# Nanobody variants against a Listeria MmcQ/YjbR family DNA-binding protein

Target, the MmcQ/YjbR family DNA-binding protein from Listeria: MNKYPAIHKAALQLKGTKHDYKAEWAADRYFVGKKMFAILGTNKEGRNILTVKVEPSQGEILRIENPAIIPGYHMNKSHWVSVLLDEEQNEEFLAKLLAHSYEQVLQKLPKYRREEIGDM

Starting nanobody (numbered sequentially, not by an antibody scheme): DVQLVESGGGLVQPGGSLRLSCAASGFTKSNYAMGWFRQAPGKEREFIGAISSSRDRTYYADSEQGRFTISRDNSKNTLYLQMNSLRPEDTAVYYCAKLGFVETPGGPPSLEFYWGQGTLVTVSS

Structure prediction before any mutation:
């Protein structure tokens, strides 16, 4: 279990989520349909971050409004944001971002894959 | 009832200026960051810039090269876009937007933009 059990639980409650740990990133990763939708780890300053997928303009607006949200670490910075977990601890907000990221990835899966996940 | 209404568009000559307004209503609890987008004929909607609810943070996309200024008046719930040195390529429908979690039937709230209907800006001699 990682040090953020509420995030881990929220991610695994999303249907079809798989989890692994990537040692090269020192990060927990969450997948739907073999596509990653969230990463829980640290940035190079050692700060705990949750990295999630958003549309680029959503990412710009989120970062303008919330200083805890920064460009995605190790990911395509136009489609990913990282949330500094020592500055943003609202579990409901984090769960909503997780669900949004999951849906962004799910919508881009082939139809047969989306149907298999929906049948779970 | 959440509503964003843009105004101030029209026909202007190259080199001219326009000030667009966006009146927001029906938002009961929060001032969130607001932004401007535009969509030229046959092109995808393009982000112009945004201002935080506290007004202390602004962001401008590189494409406008410092010709535009975004401001907001929280007492009037109004967002502004001041456009100077206008060029024909600035011709577009300009949209005001506000980001938030929107209620969805039977599911968790979704992160979406609230959009206005747009105001047309035409830059032509």
């Amino acid at each position: 279990m990682n040090k953020y059990p509420a995030i881990h639980k929220a991610a695994l409650q999303l249907k079809g989520t798989k989890h692994d740990y990537k040692a090269e990133w020192a990060a927990d990763r969450y997948f739907v349909g073999k596509k990653m939708f969230a990463i829980l780890g640290t940035n190079k300053e050692g700060r705990n971050i949750l990295t999630v997928k958003v549309e680029p303009s959503q990412g710009e607006i989120l970062r303008i409004e919330n200083p805890a949200i920064i460009p995605g670490y190790h990911m395509n910075k136009s489609h990913w944001v990282s949330v500094l977990l020592d500055e943003e601890q609202n579990e409901e907000f984090l769960a909503k971002l997780l669900a949004h990221s999951y849906e962004q990835v799910l919508q881009k899966l082939p139809k047969y894959r989306r149907e298999e996940i929906g049948d779970m | 009832d959440v509503q964003l209404v843009e105004s101030g568009g029209g026909l202007v000559q190259p080199g001219g200026s326009l000030r667009l307004s966006c009146a927001a209503s029906g938002f009961t609890k929060s001032n969130y960051a607001m932004g401007w987008f535009r969509q030229a004929p046959g092109k995808e909607r393009e982000f112009i810039g945004a201002i935080s609810s506290s007004r202390d943070r602004t962001y401008y996309a590189d494409s406008e090269q410092g010709r535009f200024t975004i401001s907001r008046d929280n007492s009037k719930n109004t967002l502004y876009l001041q456009m100077n040195s206008l060029r024909p390529e600035d011709t577009a429908v300009y949209y005001c937007a506000k980001l938030g979690f929107v209620e969805t039937p039977g599911g968790p709230p979704s992160l979406e933009f609230y959009w206005g209907q747009g105001t047309l800006v035409t830059v032509s001699s």

All structures and changes in binding described here were computed, and none was measured.

1. Phe113→His, in CDR3, ranked far lower than the starting sequence, which remained the parent sequence. The phenylalanine had rested against Ser57, Gln58 and Ile61 on a target helix, whereas the histidine variant could not be placed on the target with confidence. Histidine is smaller and more polar, and was probably a poor cover for the hydrophobic side chain of Ile61.

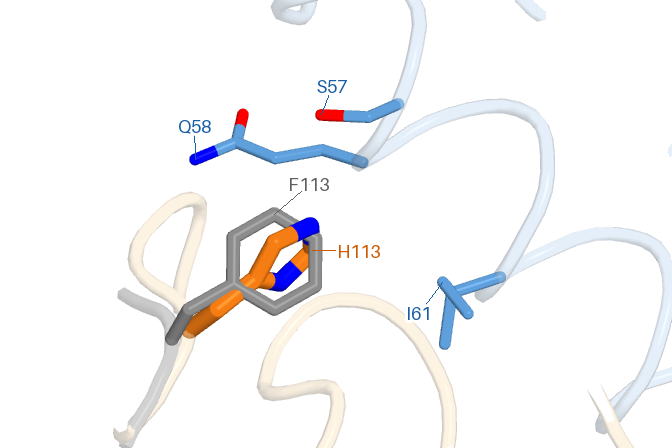
Phe113→His near target Ser57, Gln58 and Ile61, with the variant overlaid on the parent pose (old side chain gray, new one orange, target residues blue). Each close-up shows one of several predicted models, with close polar atoms joined by dashes; a bond that most other predictions lack is treated as absent in the text.

2. Gly106→Arg, in CDR3, raised the predicted affinity, and the variant became the parent sequence. Neither residue made a steady contact with the target, and nearby binder Pro109 lost its packing against target Lys96. The contacts did not explain the gain, although replacing a flexible glycine may have narrowed the range of shapes open to the loop.

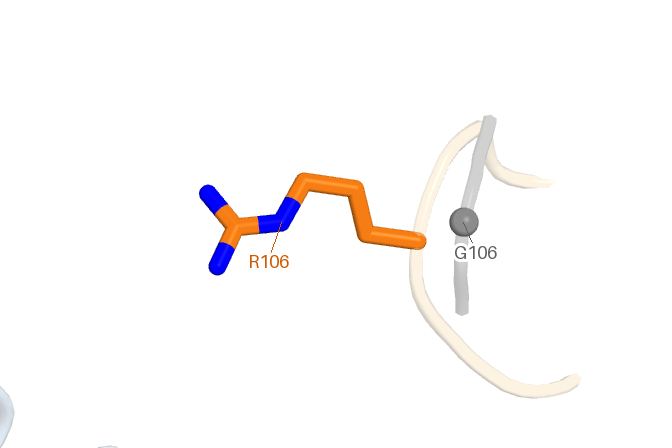
Gly106→Arg, with the old binder overlaid on the new pose and no target residue close enough to draw.

3. Arg57→Tyr, in CDR2, came out behind in the prediction and was dropped. The arginine had hydrogen-bonded to the backbone of target Ile64 and Glu65 while lying against Ile64 and Pro67; tyrosine only grazed Ile64. Binder Ser52 and Ser54 gained hydrogen bonds to target Glu65, but binder Tyr32 and Tyr59 lost their packing against target Glu65 and Glu60, respectively. A rigid ring seemed less suited than a long, flexible donor to reaching the backbone at the end of this helix.

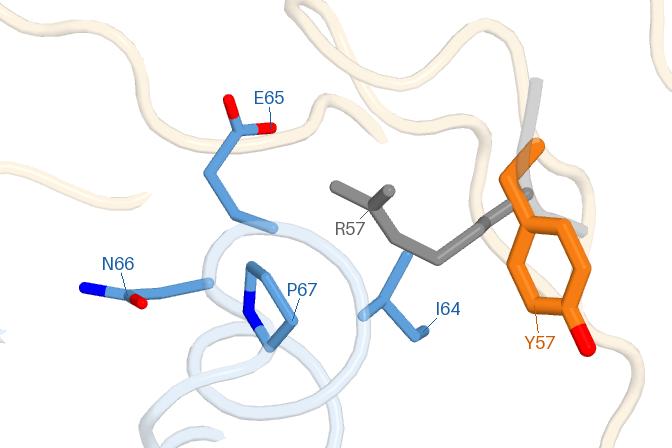
Arg57→Tyr beside target Ile64, Glu65, Asn66 and Pro67.

4. With Ala50→Ile, in CDR2, the nanobody was far less likely to bind, by the model, and the parent sequence was retained. The alanine had made only light contact with target Ile61 and Ile64, and the variant gave no reliable complex. Although those neighbours are hydrophobic, there was probably too little room beside them for a larger, branched side chain.

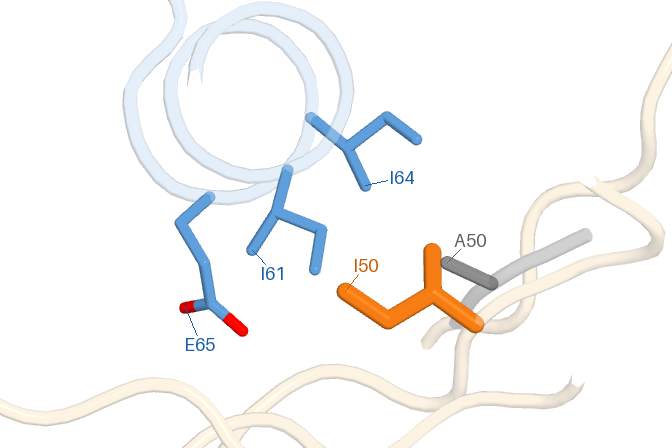
Ala50→Ile with target Ile61, Ile64 and Glu65.

5. Phe101→Trp, in CDR3, ranked about level with the parent sequence and was not adopted. Phenylalanine had sat against target Phe93, Lys96 and Leu97; tryptophan kept Lys96 and Leu97 but exchanged Phe93 for His100. Binder Pro109 regained its contact with target Lys96, while binder Tyr59 lost its contact with target Glu60. This helix face appeared to accept a larger aromatic ring, with gains and losses roughly cancelling.

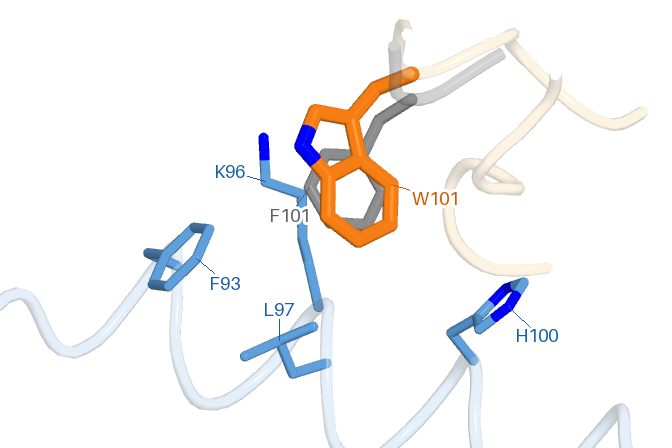
Phe101→Trp among target Phe93, Lys96, Leu97 and His100.

6. Leu111→Val, in CDR3, caused a steep fall in predicted affinity and was discarded. The leucine had spanned neighbouring target helices, touching Gln58, Leu62 and His100 while its backbone hydrogen-bonded to Gln58 and His100. With valine, the model found no convincing binding arrangement. Valine is also hydrophobic, but it is shorter and branches next to the backbone, so it may have underfilled the site or disturbed those hydrogen bonds.

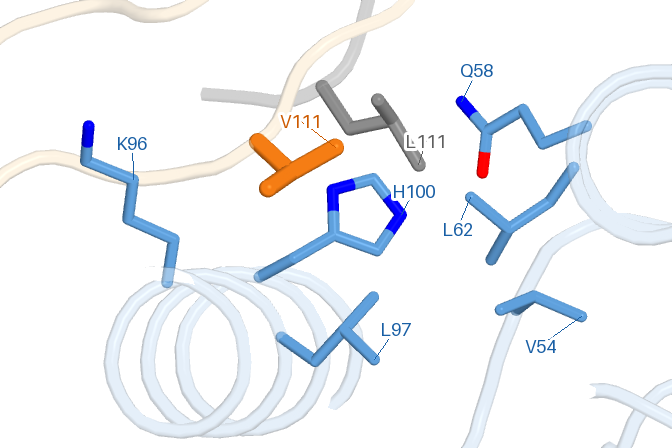
Leu111→Val with surrounding target residues, including Gln58, Leu62, Leu97 and His100.

7. Ser110→Arg, in CDR3, left the predicted affinity essentially unchanged, and the parent sequence stood. Serine had only brushed target His100, and arginine brushed both His100 and Glu103. No salt bridge formed, which suggested that merely placing a positive charge near an acidic residue was not enough to help.

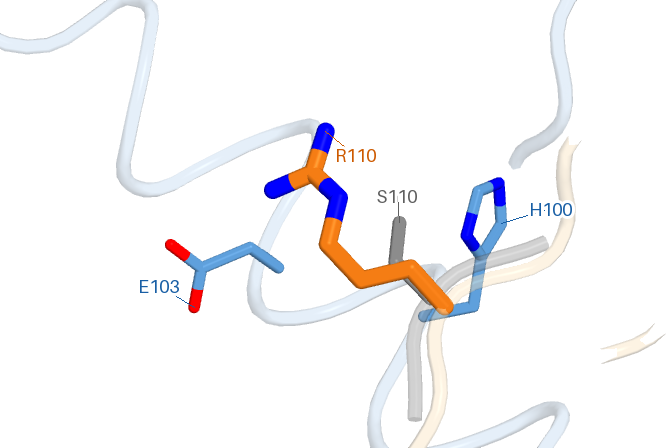
Ser110→Arg near target His100 and Glu103.

8. The CDR3 variant Phe101→Tyr came out far behind in the prediction and was set aside. In place of the phenylalanine's packing against target Phe93, Lys96 and Leu97, there was no dependable docking at all. Since the larger tryptophan had been tolerated, bulk alone was an unlikely cause. More plausibly, the hydroxyl at the ring's tip pointed into a nonpolar spot where it lacked space or a hydrogen-bond partner.

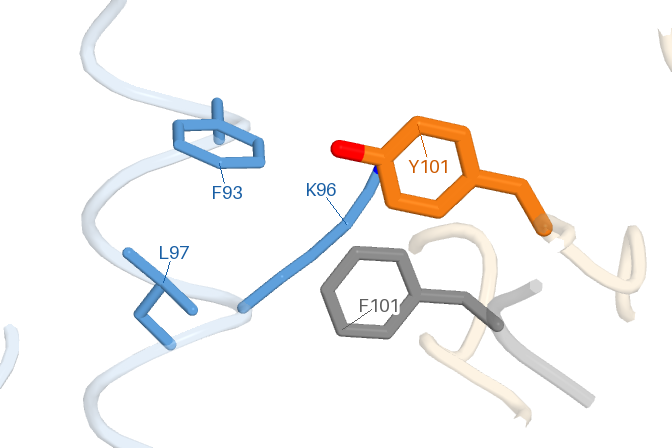
Phe101→Tyr with target Phe93, Lys96 and Leu97.

9. Arg57→Val, in CDR2, ranked lower, so arginine stayed. Valine preserved the packing against target Ile64 but lost the contact with Pro67 and the hydrogen bonds to the backbone of Ile64 and Glu65. Together with the tyrosine variant, this suggested that hydrophobic contact could not replace the reach and hydrogen bonding of arginine.

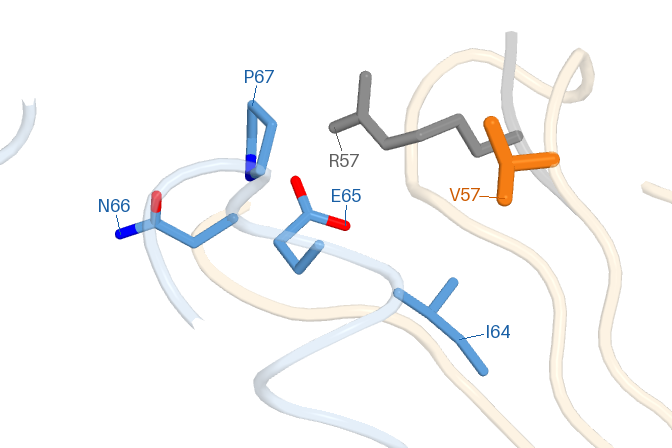
Arg57→Val beside target Ile64, Glu65, Asn66 and Pro67.

10. Ser110→Ala, in CDR3, came out even in the prediction and was not carried forward. Like serine, alanine made only glancing contact with target His100. With both a smaller and a much larger replacement tolerated, this side chain seemed to contribute little in the parent sequence.

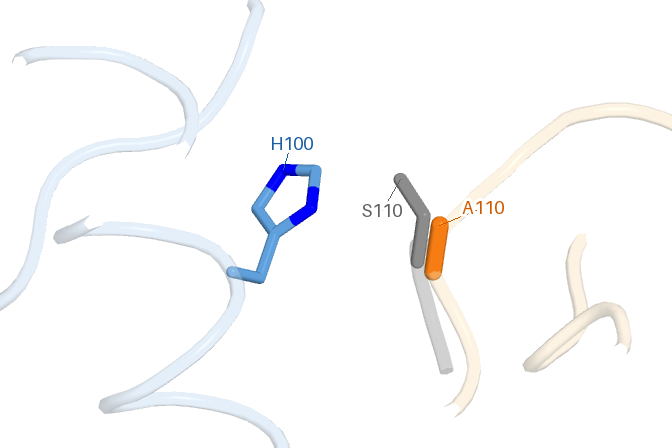
Ser110→Ala next to target His100.

11. Ala33→His, in CDR1, made binding far less likely, by the model, and was rejected. The alanine's backbone had hydrogen-bonded to target Glu65, but the variant's position on the target was uncertain. Histidine could in principle make the same backbone bond, so the likelier problem was that its ring crowded a place where the binder ran close to the target helix.

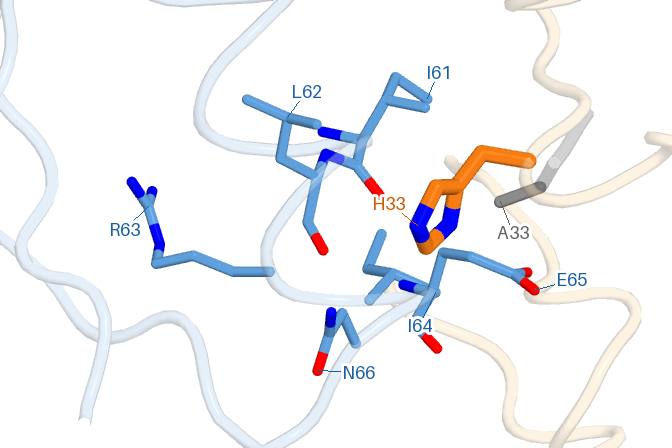
Ala33→His overlaid on the parent pose, with target residues Ile61 through Asn66.

12. Leu111→Tyr, in CDR3, ranked far below the parent sequence, and leucine was kept. No trustworthy complex emerged to replace the leucine's contacts with target Gln58, Leu62 and His100. A smaller aliphatic residue and a larger aromatic one had now both fared badly, pointing to a site that selected for the length and shape of leucine.

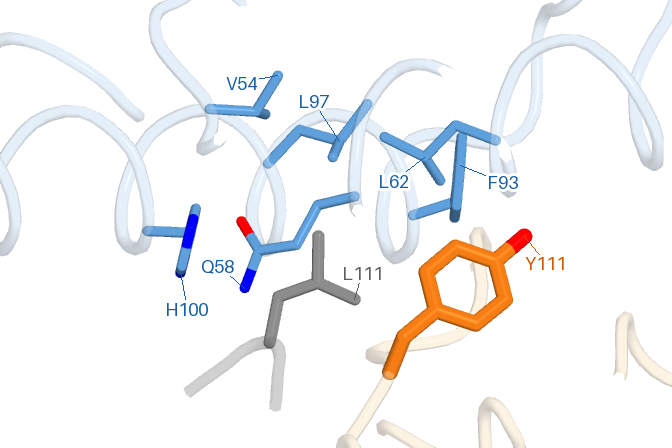
Leu111→Tyr overlaid on the parent pose, with target residues including Gln58, Leu62, Phe93 and His100.

13. After Val102→Thr, in CDR3, predicted affinity fell, and the mutation was dropped. Neither residue touched the target consistently, though binder Tyr59 lost its packing against target Glu60. The local contacts offered no explanation. Exchanging a methyl group for a hydroxyl may have altered how the loop packed within the nanobody.

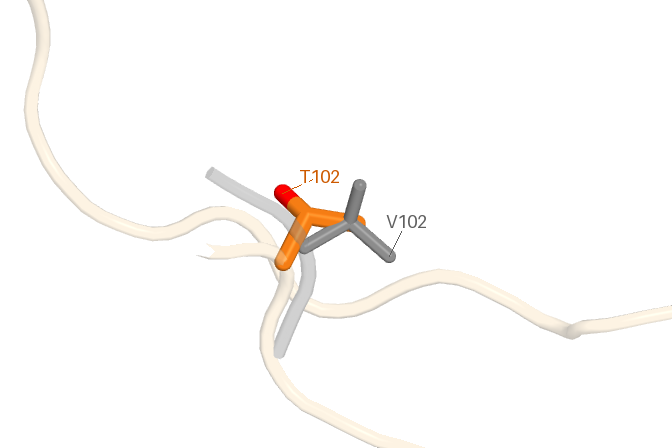
Val102→Thr, with no target residue near enough to be shown.

14. Ser53→Arg, in CDR2, came out behind the parent sequence in the prediction and was not kept. Serine had hydrogen-bonded to target Glu65 through both backbone and side chain. Arginine retained only the backbone bond, and binder Ser52 lost its contact with target Ile64. Despite its complementary charge, arginine was probably too long to engage a glutamate already within reach of a short hydroxyl.

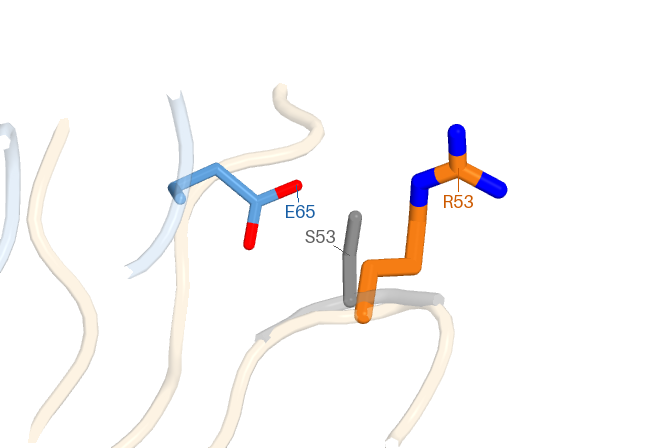
Ser53→Arg next to target Glu65.

15. Pro108→Tyr, in CDR3, ranked far higher and joined Arg106 in the parent sequence. Proline had touched target Ala99; tyrosine instead lay against target Leu14 and Tyr102 and hydrogen-bonded to the backbone of Lys15. Elsewhere in the loop, binder Thr104 gained packing and a hydrogen bond with target Glu103, and binder Arg106 formed a salt bridge to the same glutamate. The ring and hydroxyl appeared to suit a hydrophobic patch edged by exposed backbone, and anchoring there may have drawn the neighbouring residues onto the target.

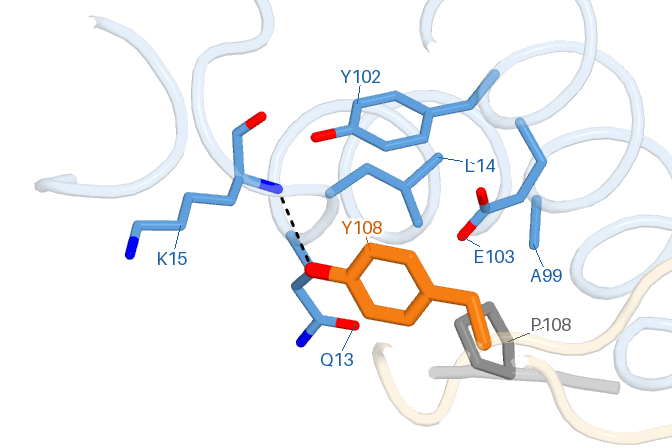
Pro108→Tyr with target Gln13, Leu14, Lys15, Ala99, Tyr102 and Glu103.

16. Thr104→Met, in CDR3, lowered the predicted affinity relative to the new parent sequence, so threonine remained. The threonine had both touched and hydrogen-bonded to target Glu103, whereas methionine held no lasting contact. A longer side chain without a hydroxyl was presumably a poor partner for the carboxylate.

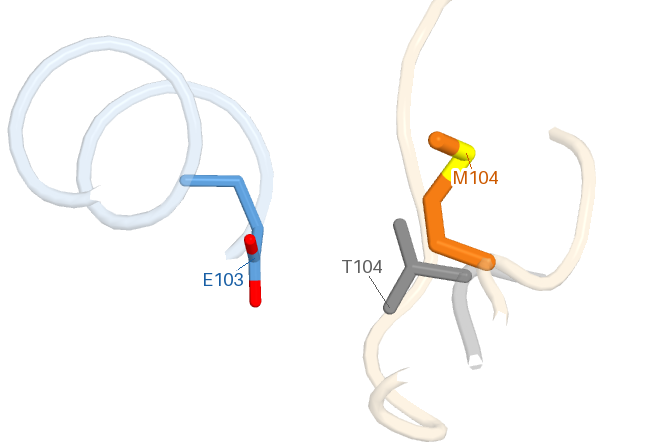
Thr104→Met near target Glu103.

17. Lys29→Phe, in CDR1, came out ahead in the prediction and was kept. Neither residue had a steady contact with the target. Binder Tyr32 lost its packing against target Glu65, binder Ala33 lost its backbone hydrogen bond to that glutamate, and binder Tyr59 lost its contact with target Ile64. These losses did not account for the gain, which may have reflected a change in the conformation of CDR1.

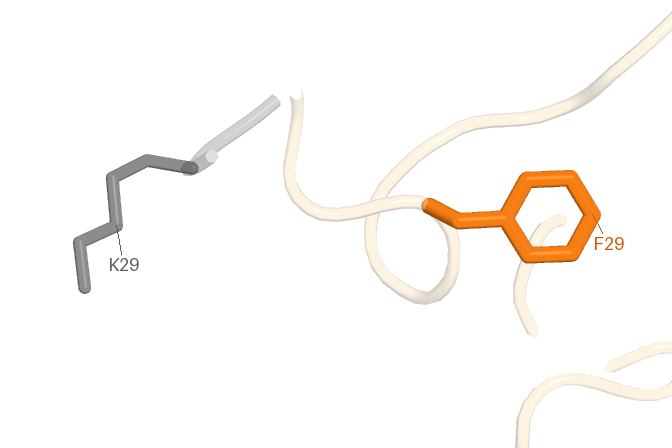
Lys29→Phe, with the old binder overlaid on the new pose and no target residue within drawing range.

The best design overall carried Lys29→Phe/Gly106→Arg/Pro108→Tyr. It ranked far higher than the starting nanobody, and its interface was predicted with confidence.

Final sequence: DVQLVESGGGLVQPGGSLRLSCAASGFTFSNYAMGWFRQAPGKEREFIGAISSSRDRTYYADSEQGRFTISRDNSKNTLYLQMNSLRPEDTAVYYCAKLGFVETPRGYPSLEFYWGQGTLVTVSS

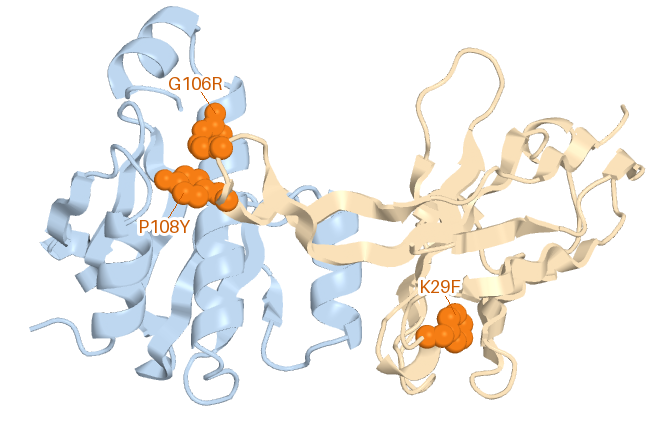
The whole final complex, with the target pale blue, the binder pale orange and the side chains that differ from the start as orange spheres.

Taken together, the predictions favored closely fitted hydrophobic side chains on the target's helices. Binder Phe37, Phe47, Leu99 and Phe113 covered the target surface from Ser57 to Leu62, binder Leu111 linked target Gln58 and His100, and binder Phe101 lay against target Phe93 and Lys96. Among the residues compared, the model preferred leucine at binder position 111, phenylalanine at 113, and phenylalanine or tryptophan at 101. The largest predicted gain came from tyrosine at 108, which reached target Leu14, Lys15 and Tyr102.

Around that core, the predictions favored short hydroxyl side chains facing glutamates: binder Ser53 at target Glu65, and binder Thr104, alongside Arg106, at target Glu103. Arginine was preferred at binder position 57, although in the final complex it retained only its packing against target Ile64. Binder Phe29 and Val102 were favored without steady target contact, and position 110 tolerated both replacements. The changes to avoid, by the model, were added bulk at binder Ala33 or Ala50, a different shape at Leu111, tyrosine at 101, histidine at 113, and long side chains in place of Ser53 or Thr104.